Shaping a minibinder against lumazine-binding protein

The starting design is a helical minibinder of 65 residues, and the model cannot place it reliably on its target, a bacterial lumazine-binding protein. Every structure and binding outcome here is computed, and none is measured.

Target sequence: MQALVTLAQSYFDAAYEMDADRFALLFHPVSSVSSAVRAGEDLKVSVTPIETWLAAVRNMKAPKQLGLARHDELLSIDVAKDLALVKLTLQIPPRCFTDLLSCVKVDGTWKIVQKVTLSSTLPIPLSQT

Starting binder: GLSFAEKAEKAYEEVKEKHPDLFKRLEEKGYEEEAYYYFNMILLSGFDESTVDEAIEYLKELANQ

Backbone model:
């Protein structure tokens, strides 16, 4: 349980800093990111290999660089032996994300093997200009 | 194939070409850097045609601020 809380905190910190190397430490190399984006009543789903996702993160300006407030929230952790599901929310304005992180304990270390994310666009954040 | 960063840059350039009045307004209001940032952050959640359209609509709203 404590190790998974630490994983979640590291995940929030990596997102706030857009630190792809910190993210890479949390993800298993075989992992992927499944993204759901709401388009009206429909959801569009895509899958991105983790290395492609990390490359995108490397090219993004961090919320920290913009001085944005953090809106990180750990919602739940469900553990069954060496398997866990971590549910959390965070904001990277103008986007809000709800993430399900499927984790497996490999050689004593928790690794994310699948990320599923649902995101939406927040109202215009003019106070952050 | 192209990396995400290269695809996002290409998409941004194409959007600027197709929406010159929008980007003129964004520049006049001093939002050009915000426009680039928000465009990329919306595409980060998933790179496809619907995400690009969502980004364009967001920038139109920004231009009216």
């Amino acid at each position: 349980m404590q190790a998974l809380v630490t994983l979640a905190q590291s995940y929030f910190d990596a997102a706030y800093e857009m630190d792809a190397d910190r993210f890479a430490l949390l993800f298993h190399p075989v992992s992927s990111v499944s993204s759901a984006v709401r388009a009206g009543e429909d959801l569009k789903v895509s899958v991105t290999p983790i290395e492609t996702w990390l490359a995108a993160v490397r090219n993004m300006k961090a919320p920290k660089q913009l001085g944005l407030a953090r809106h990180d929230e750990l919602l739940s952790i469900d553990v069954a032996k060496d398997l866990a599901l971590v549910k959390l929310t965070l904001q990277i304005p103008p986007r809000c994300f709800t993430d399900l992180l499927s984790c497996v304990k490999v050689d004593g270390t928790w690794k994310i093997v699948q990320k599923v994310t649902l995101s939406s666009t927040l109202p215009i954040p003019l106070s952050q200009t | 194939g192209l990396s995400f960063a290269e695809k996002a840059e290409k998409a941004y350039e194409e959007v600027k070409e197709k929406h010159p009045d929008l980007f003129k307004r964004l520049e006049e209001k001093g939002y050009e850097e915000e426009a680039y940032y928000y465009f990329n952050m919306i595409l980060l959640s998933g790179f496809d045609e619907s995400t690009v359209d969502e980004a364009i609509e967001y920038l139109k709203e920004l231009a009216n601020q």

Mutations always refer to the binder. Each mutant is built on the current lead, the best design so far, and compared with it.

What happens when S45G, Y58F and Q65A are made together? The mutant underperforms the start in silico. Neither design has a dependable pose, so contacts cannot explain the difference, and the start remains the current lead.

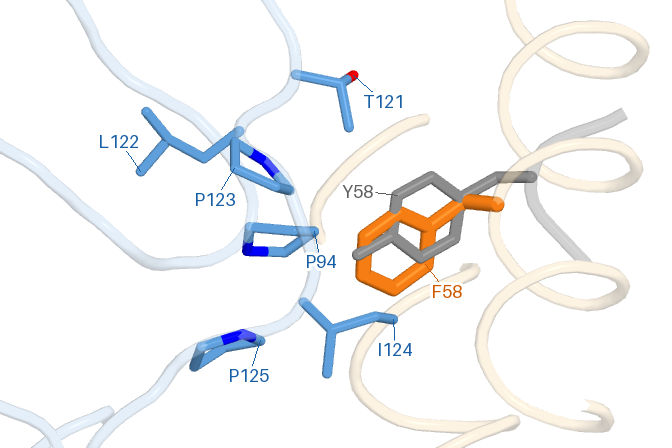
Y58F near target P94, T121 and I124, with the old side chain gray, the new one orange and target residues blue. Dashes in these pictures mark polar contacts in a single prediction; the description keeps to bonds found in a majority of the models.

How about Y37E in helix 3 with E54H in helix 4? This pair brings a predicted loss and is dropped. The binder's placement is still too uncertain to suggest why.

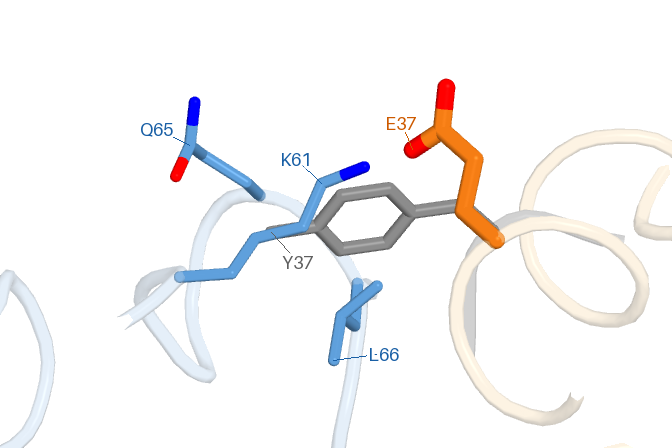
Y37E near target K61, Q65 and L66, with the old binder laid onto the new pose.

What does L44F do in helix 3? It gives a predicted gain and becomes the current lead. The binder now has a defined pose, with F44 nestled against target M18, W53, A56, V57 and M60. A broad, flat ring probably fills this hydrophobic patch better than leucine does.

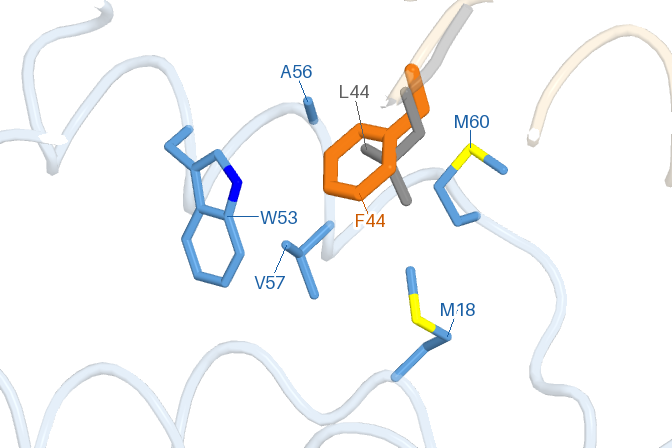
L44F among target M18, W53, A56, V57 and M60.

How does Y58F fare alone, in helix 4? The prediction is essentially unchanged, so the mutation is not kept. Either ring lies against target P94, T121 and I124, suggesting that the hydroxyl adds little.

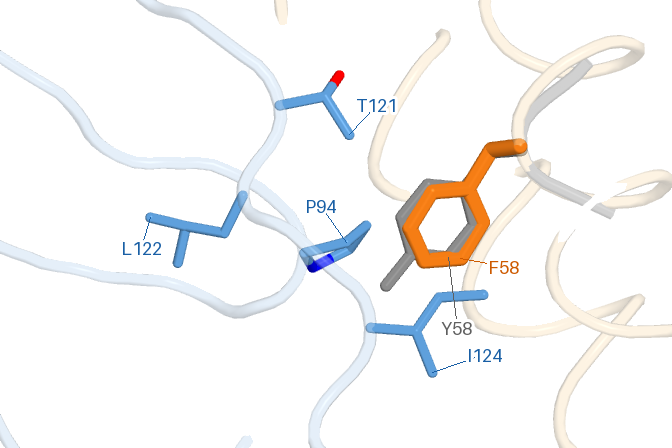
Y58F beside target P94, T121 and I124.

And E61A, further along that helix? It also ties in silico and is set aside. Alanine touches target I124 just as glutamate does, so the charge and length seem dispensable.

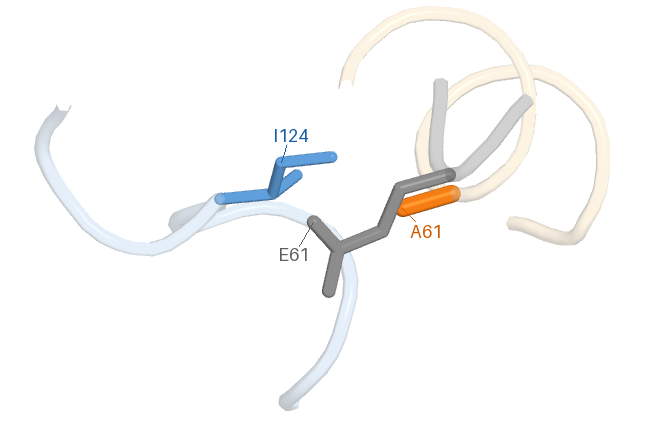
E61A beside target I124.

What comes of pairing E32S in helix 3 with G46F in the following loop? The result is a large predicted gain, and both join the current lead. Glycine only grazes target V37 and S46, whereas F46 spreads across target S35, A36, V37, K44, V45 and S46. Binder residue 32 has no lasting contact in either form, and a salt bridge from binder E33 to target K61 disappears. The ring covering those strands is the likelier cause, though this mutant does not separate the two mutations.

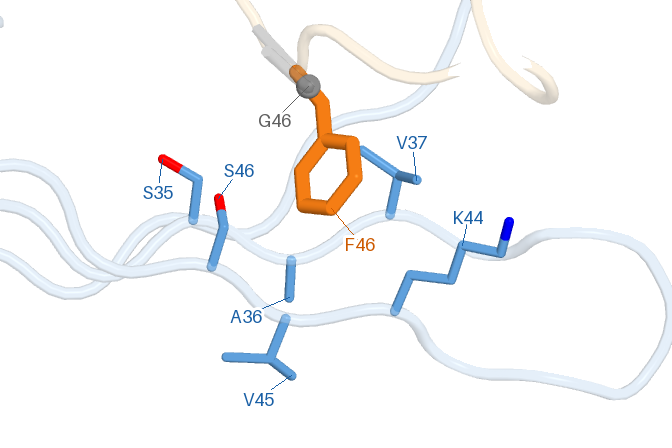
G46F against target S35, A36, V37, K44, V45 and S46.

What does Y58F do in this new setting? Again the modelled result stays level, and Y58 stays. The ring keeps its three partners. Binder E33 regains its bridge to target K61 and binder M41 reaches target M18, without evident benefit.

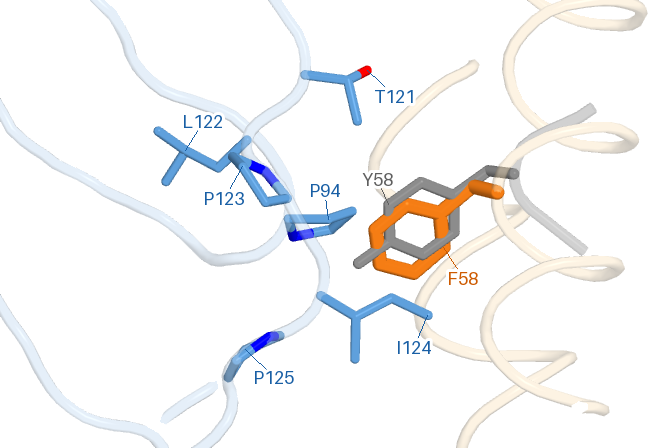
Y58F near target P94, T121, I124 and P125.

What follows from T51H in helix 4? The mutant underperforms badly in silico and is discarded. Threonine brushes target V37, while histidine finds no stable partner. Despite some new contacts elsewhere, binder F4 leaves target A56 and M60, and binder I42 leaves target R95. The bulkier side chain may shift how the whole binder sits.

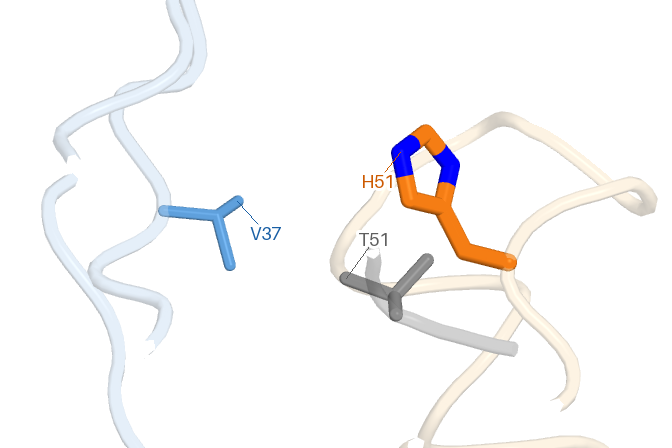
T51H near target V37.

How do F44Y and Y58M fare together? They produce a large predicted loss, and neither is kept. The binder no longer docks reliably. A hydroxyl may be unwelcome in the hydrophobic patch around target W53, but removing the ring that lay on target P94, T121 and I124 could also be responsible.

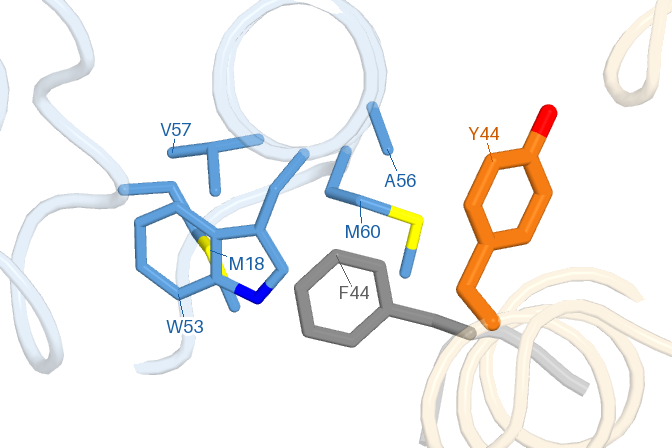
F44Y with target M18, W53, A56, V57 and M60.

What about F46S? The predicted loss is large, so F46 stays. Of the ring's target partners, serine retains only V37, and binder I42 slips off target R95. A small polar group apparently covers too little of the strands, which supports the earlier reading of G46F.

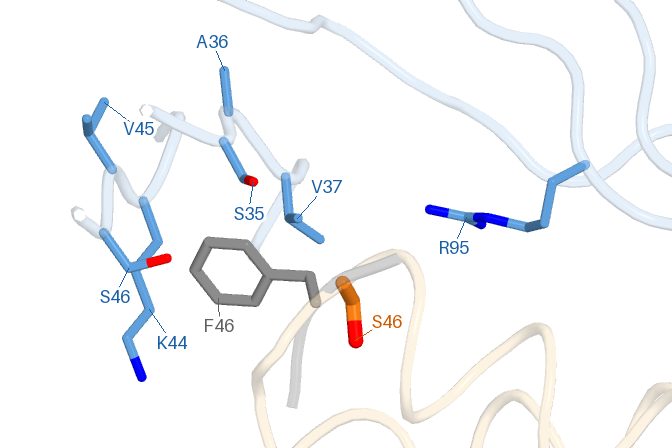
F46S near target S35, V37, K44, S46 and R95.

Where do F4L in helix 1 and S50A in helix 4 take the design? It underperforms by a wide margin in silico, and both are dropped. F4 rests on target A56 and M60; leucine keeps A56 but trades M60 for target T52. Binder residue 50 loses a faint touch on target A39, and binder F46 loses target A36. The missing ring is a plausible cause, but it is not tested alone.

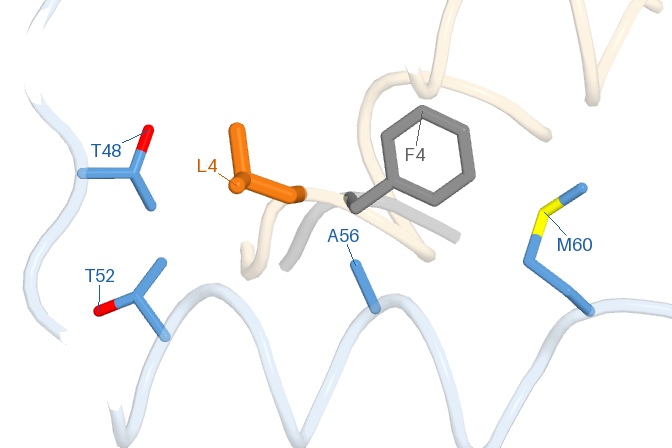
F4L near target T52, A56 and M60.

What is the effect of M41I, S45G and S50D together? A predicted loss leaves the current lead in place. I41 keeps methionine's contacts with target M60, I92 and P94 and adds target R95, while D50 forms a salt bridge with target K44. Glycine, however, gives up serine's hydrogen bond to target R95 and its packing against R95 and F97, and binder F44 loses target M18. These losses may outweigh the additions, and glycine can also loosen a helix.

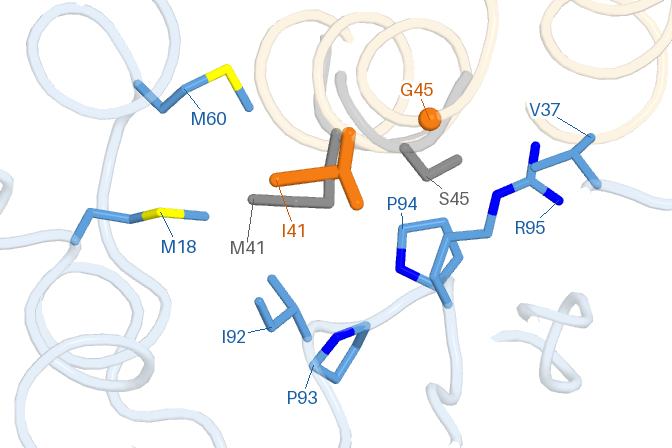
M41I and S45G near target M60, I92, P94 and R95.

How does F46W compare? It heavily underperforms the current lead in silico and is not kept. Though larger, tryptophan reaches only target V37, K44 and S46. Binder I42 and S45 also lose their packing with target R95, and binder F44 loses target M18. The double ring seems to fit poorly and disturb its neighbours.

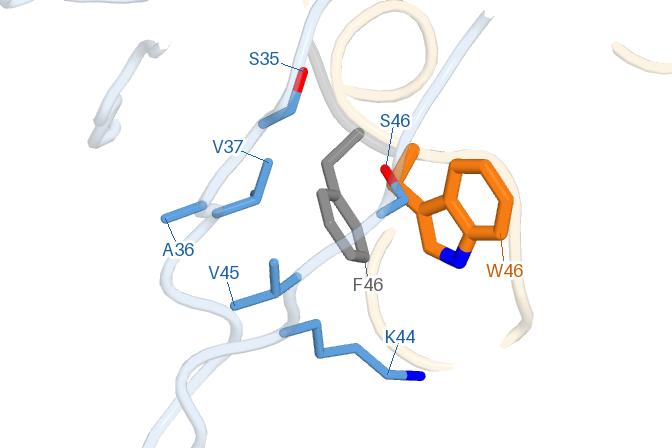
F46W near target S35, A36, V37, K44, V45 and S46.

What if S45G, F46I and Y58F are combined? The outcome is a predicted loss, and none is carried forward. F58 keeps the usual contacts, but I46 misses target S35 and A36, and G45 exchanges target R95 and F97 for a backbone hydrogen bond to target S46. Target R95 gains hydrogen bonds to the binder's backbone but loses its salt bridge with binder E54. Since Y58F alone is neutral, suspicion falls on the other two.

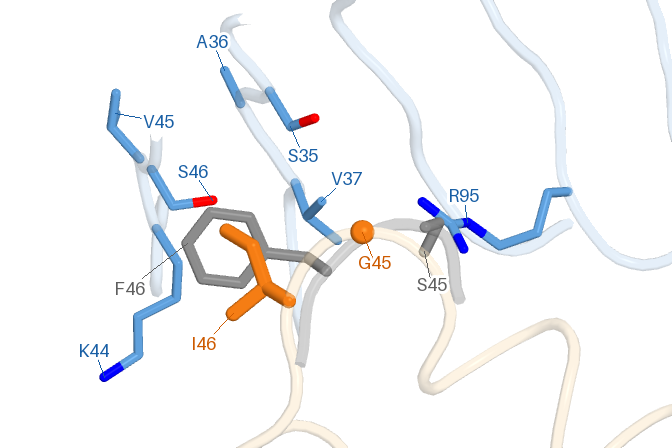
F46I and S45G near target V37, K44, S46 and R95.

What does D48L do in the loop? It causes a large predicted loss, so D48 stays. Aspartate forms a salt bridge with target K44, whereas leucine rests against target S46, and binder F46 loses target S35, K44 and V45. The charge pair probably helps hold the loop and its ring in position.

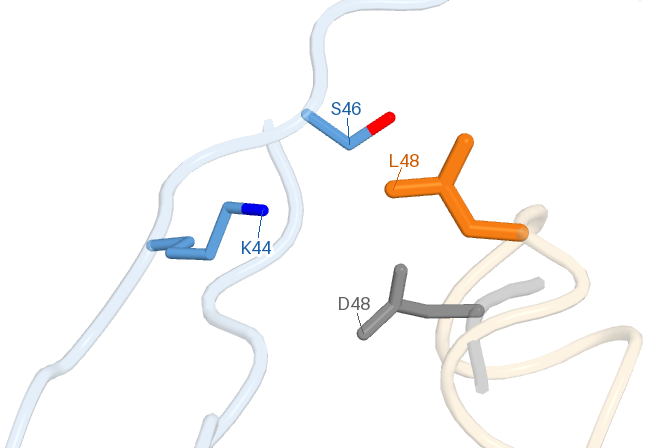
D48L near target K44 and S46.

And F46M? It roughly matches the current lead in silico, without replacing it. Methionine touches only target V37, K44 and V45, and binder S45 loses its packing with target R95 and F97. Contacts alone do not explain the tie; perhaps a flexible hydrophobic chain adapts where rigid tryptophan cannot.

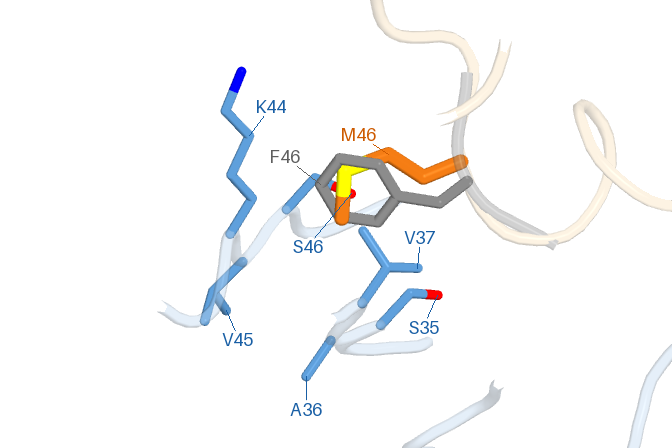
F46M near target V37, K44, V45 and S46.

What do N40K, V52I and Y58F do together? This mutant outperforms the current lead in silico, and all three are kept. In helix 3, lysine preserves asparagine's contact with target M60 and adds hydrogen bonds to target N59, including its backbone. Binder residue 52 has no persistent target contact either way, and F58 keeps tyrosine's partners. Lysine's longer reach is an appealing explanation, but V52I could act within the binder, and neither is isolated.

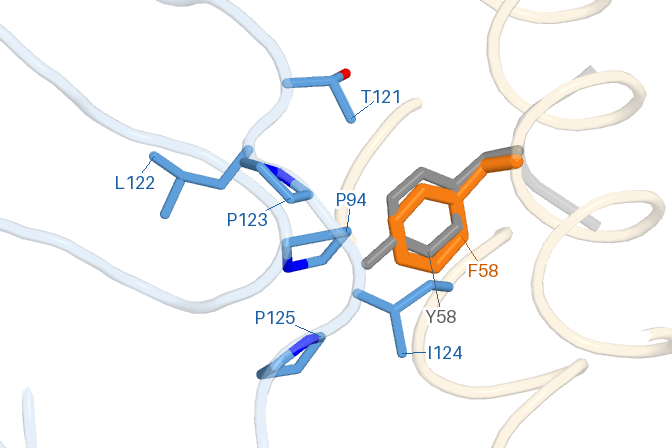
Y58F beside target P94, T121, I124 and P125.

How does the design respond to F44W, D48Y and E61V? It suffers a large predicted loss, and all three are dropped. W44 has no lasting contact with the hydrophobic patch, Y48 forfeits the salt bridge to target K44, and V61 still touches target I124. Hydrogen bonds from binder K40 to target N59 and from binder S45 to target R95 also go. Either new aromatic could be the cause.

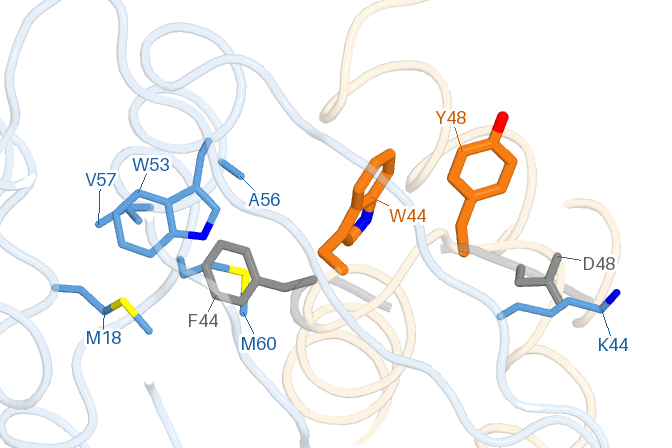
F44W and D48Y near target M18, K44, W53 and M60.

The best design overall carries E32S, N40K, L44F, G46F, V52I and Y58F. It far outperforms the start in silico and has a confidently modelled interface.

Final binder: GLSFAEKAEKAYEEVKEKHPDLFKRLEEKGYSEEAYYYFKMILFSFFDESTIDEAIEFLKELANQ

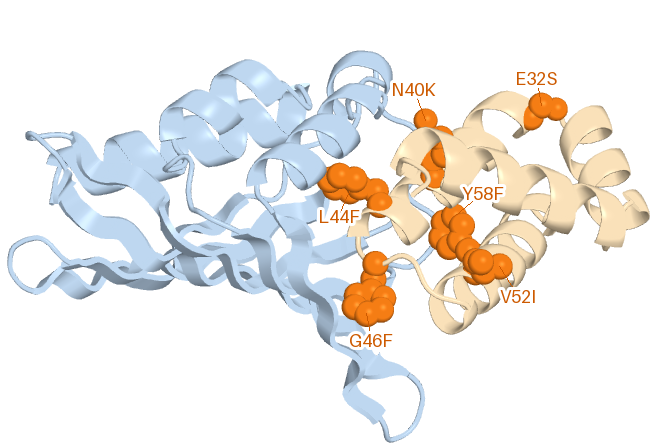
The final complex, with the target pale blue, the binder pale orange and side chains that differ from the start as orange spheres.

What, then, does this target want? The predictions favor two well-fitted hydrophobic anchors: binder F44 in the patch around target W53 and M60, and binder F46 across the strands at target V37 and V45, where methionine does about as well. They also favor an acid at binder 48 facing target K44, and threonine over histidine at binder 51.

With less certainty, they favor keeping binder F4 against target A56 and M60, K40 reaching target N59, and S45 and E54 engaging target R95. Binder Y37, Y38, M41 and I42 add packing around target P93 and P94. Binder 58 accepts tyrosine or phenylalanine, and 61 tolerates alanine.

The predictions disfavor serine or tryptophan at binder 46 and leucine at 48. Tyrosine or tryptophan at 44 and glycine at 45 appear only in underperforming combinations, so they call for caution. On this surface, fit appears to matter more than bulk.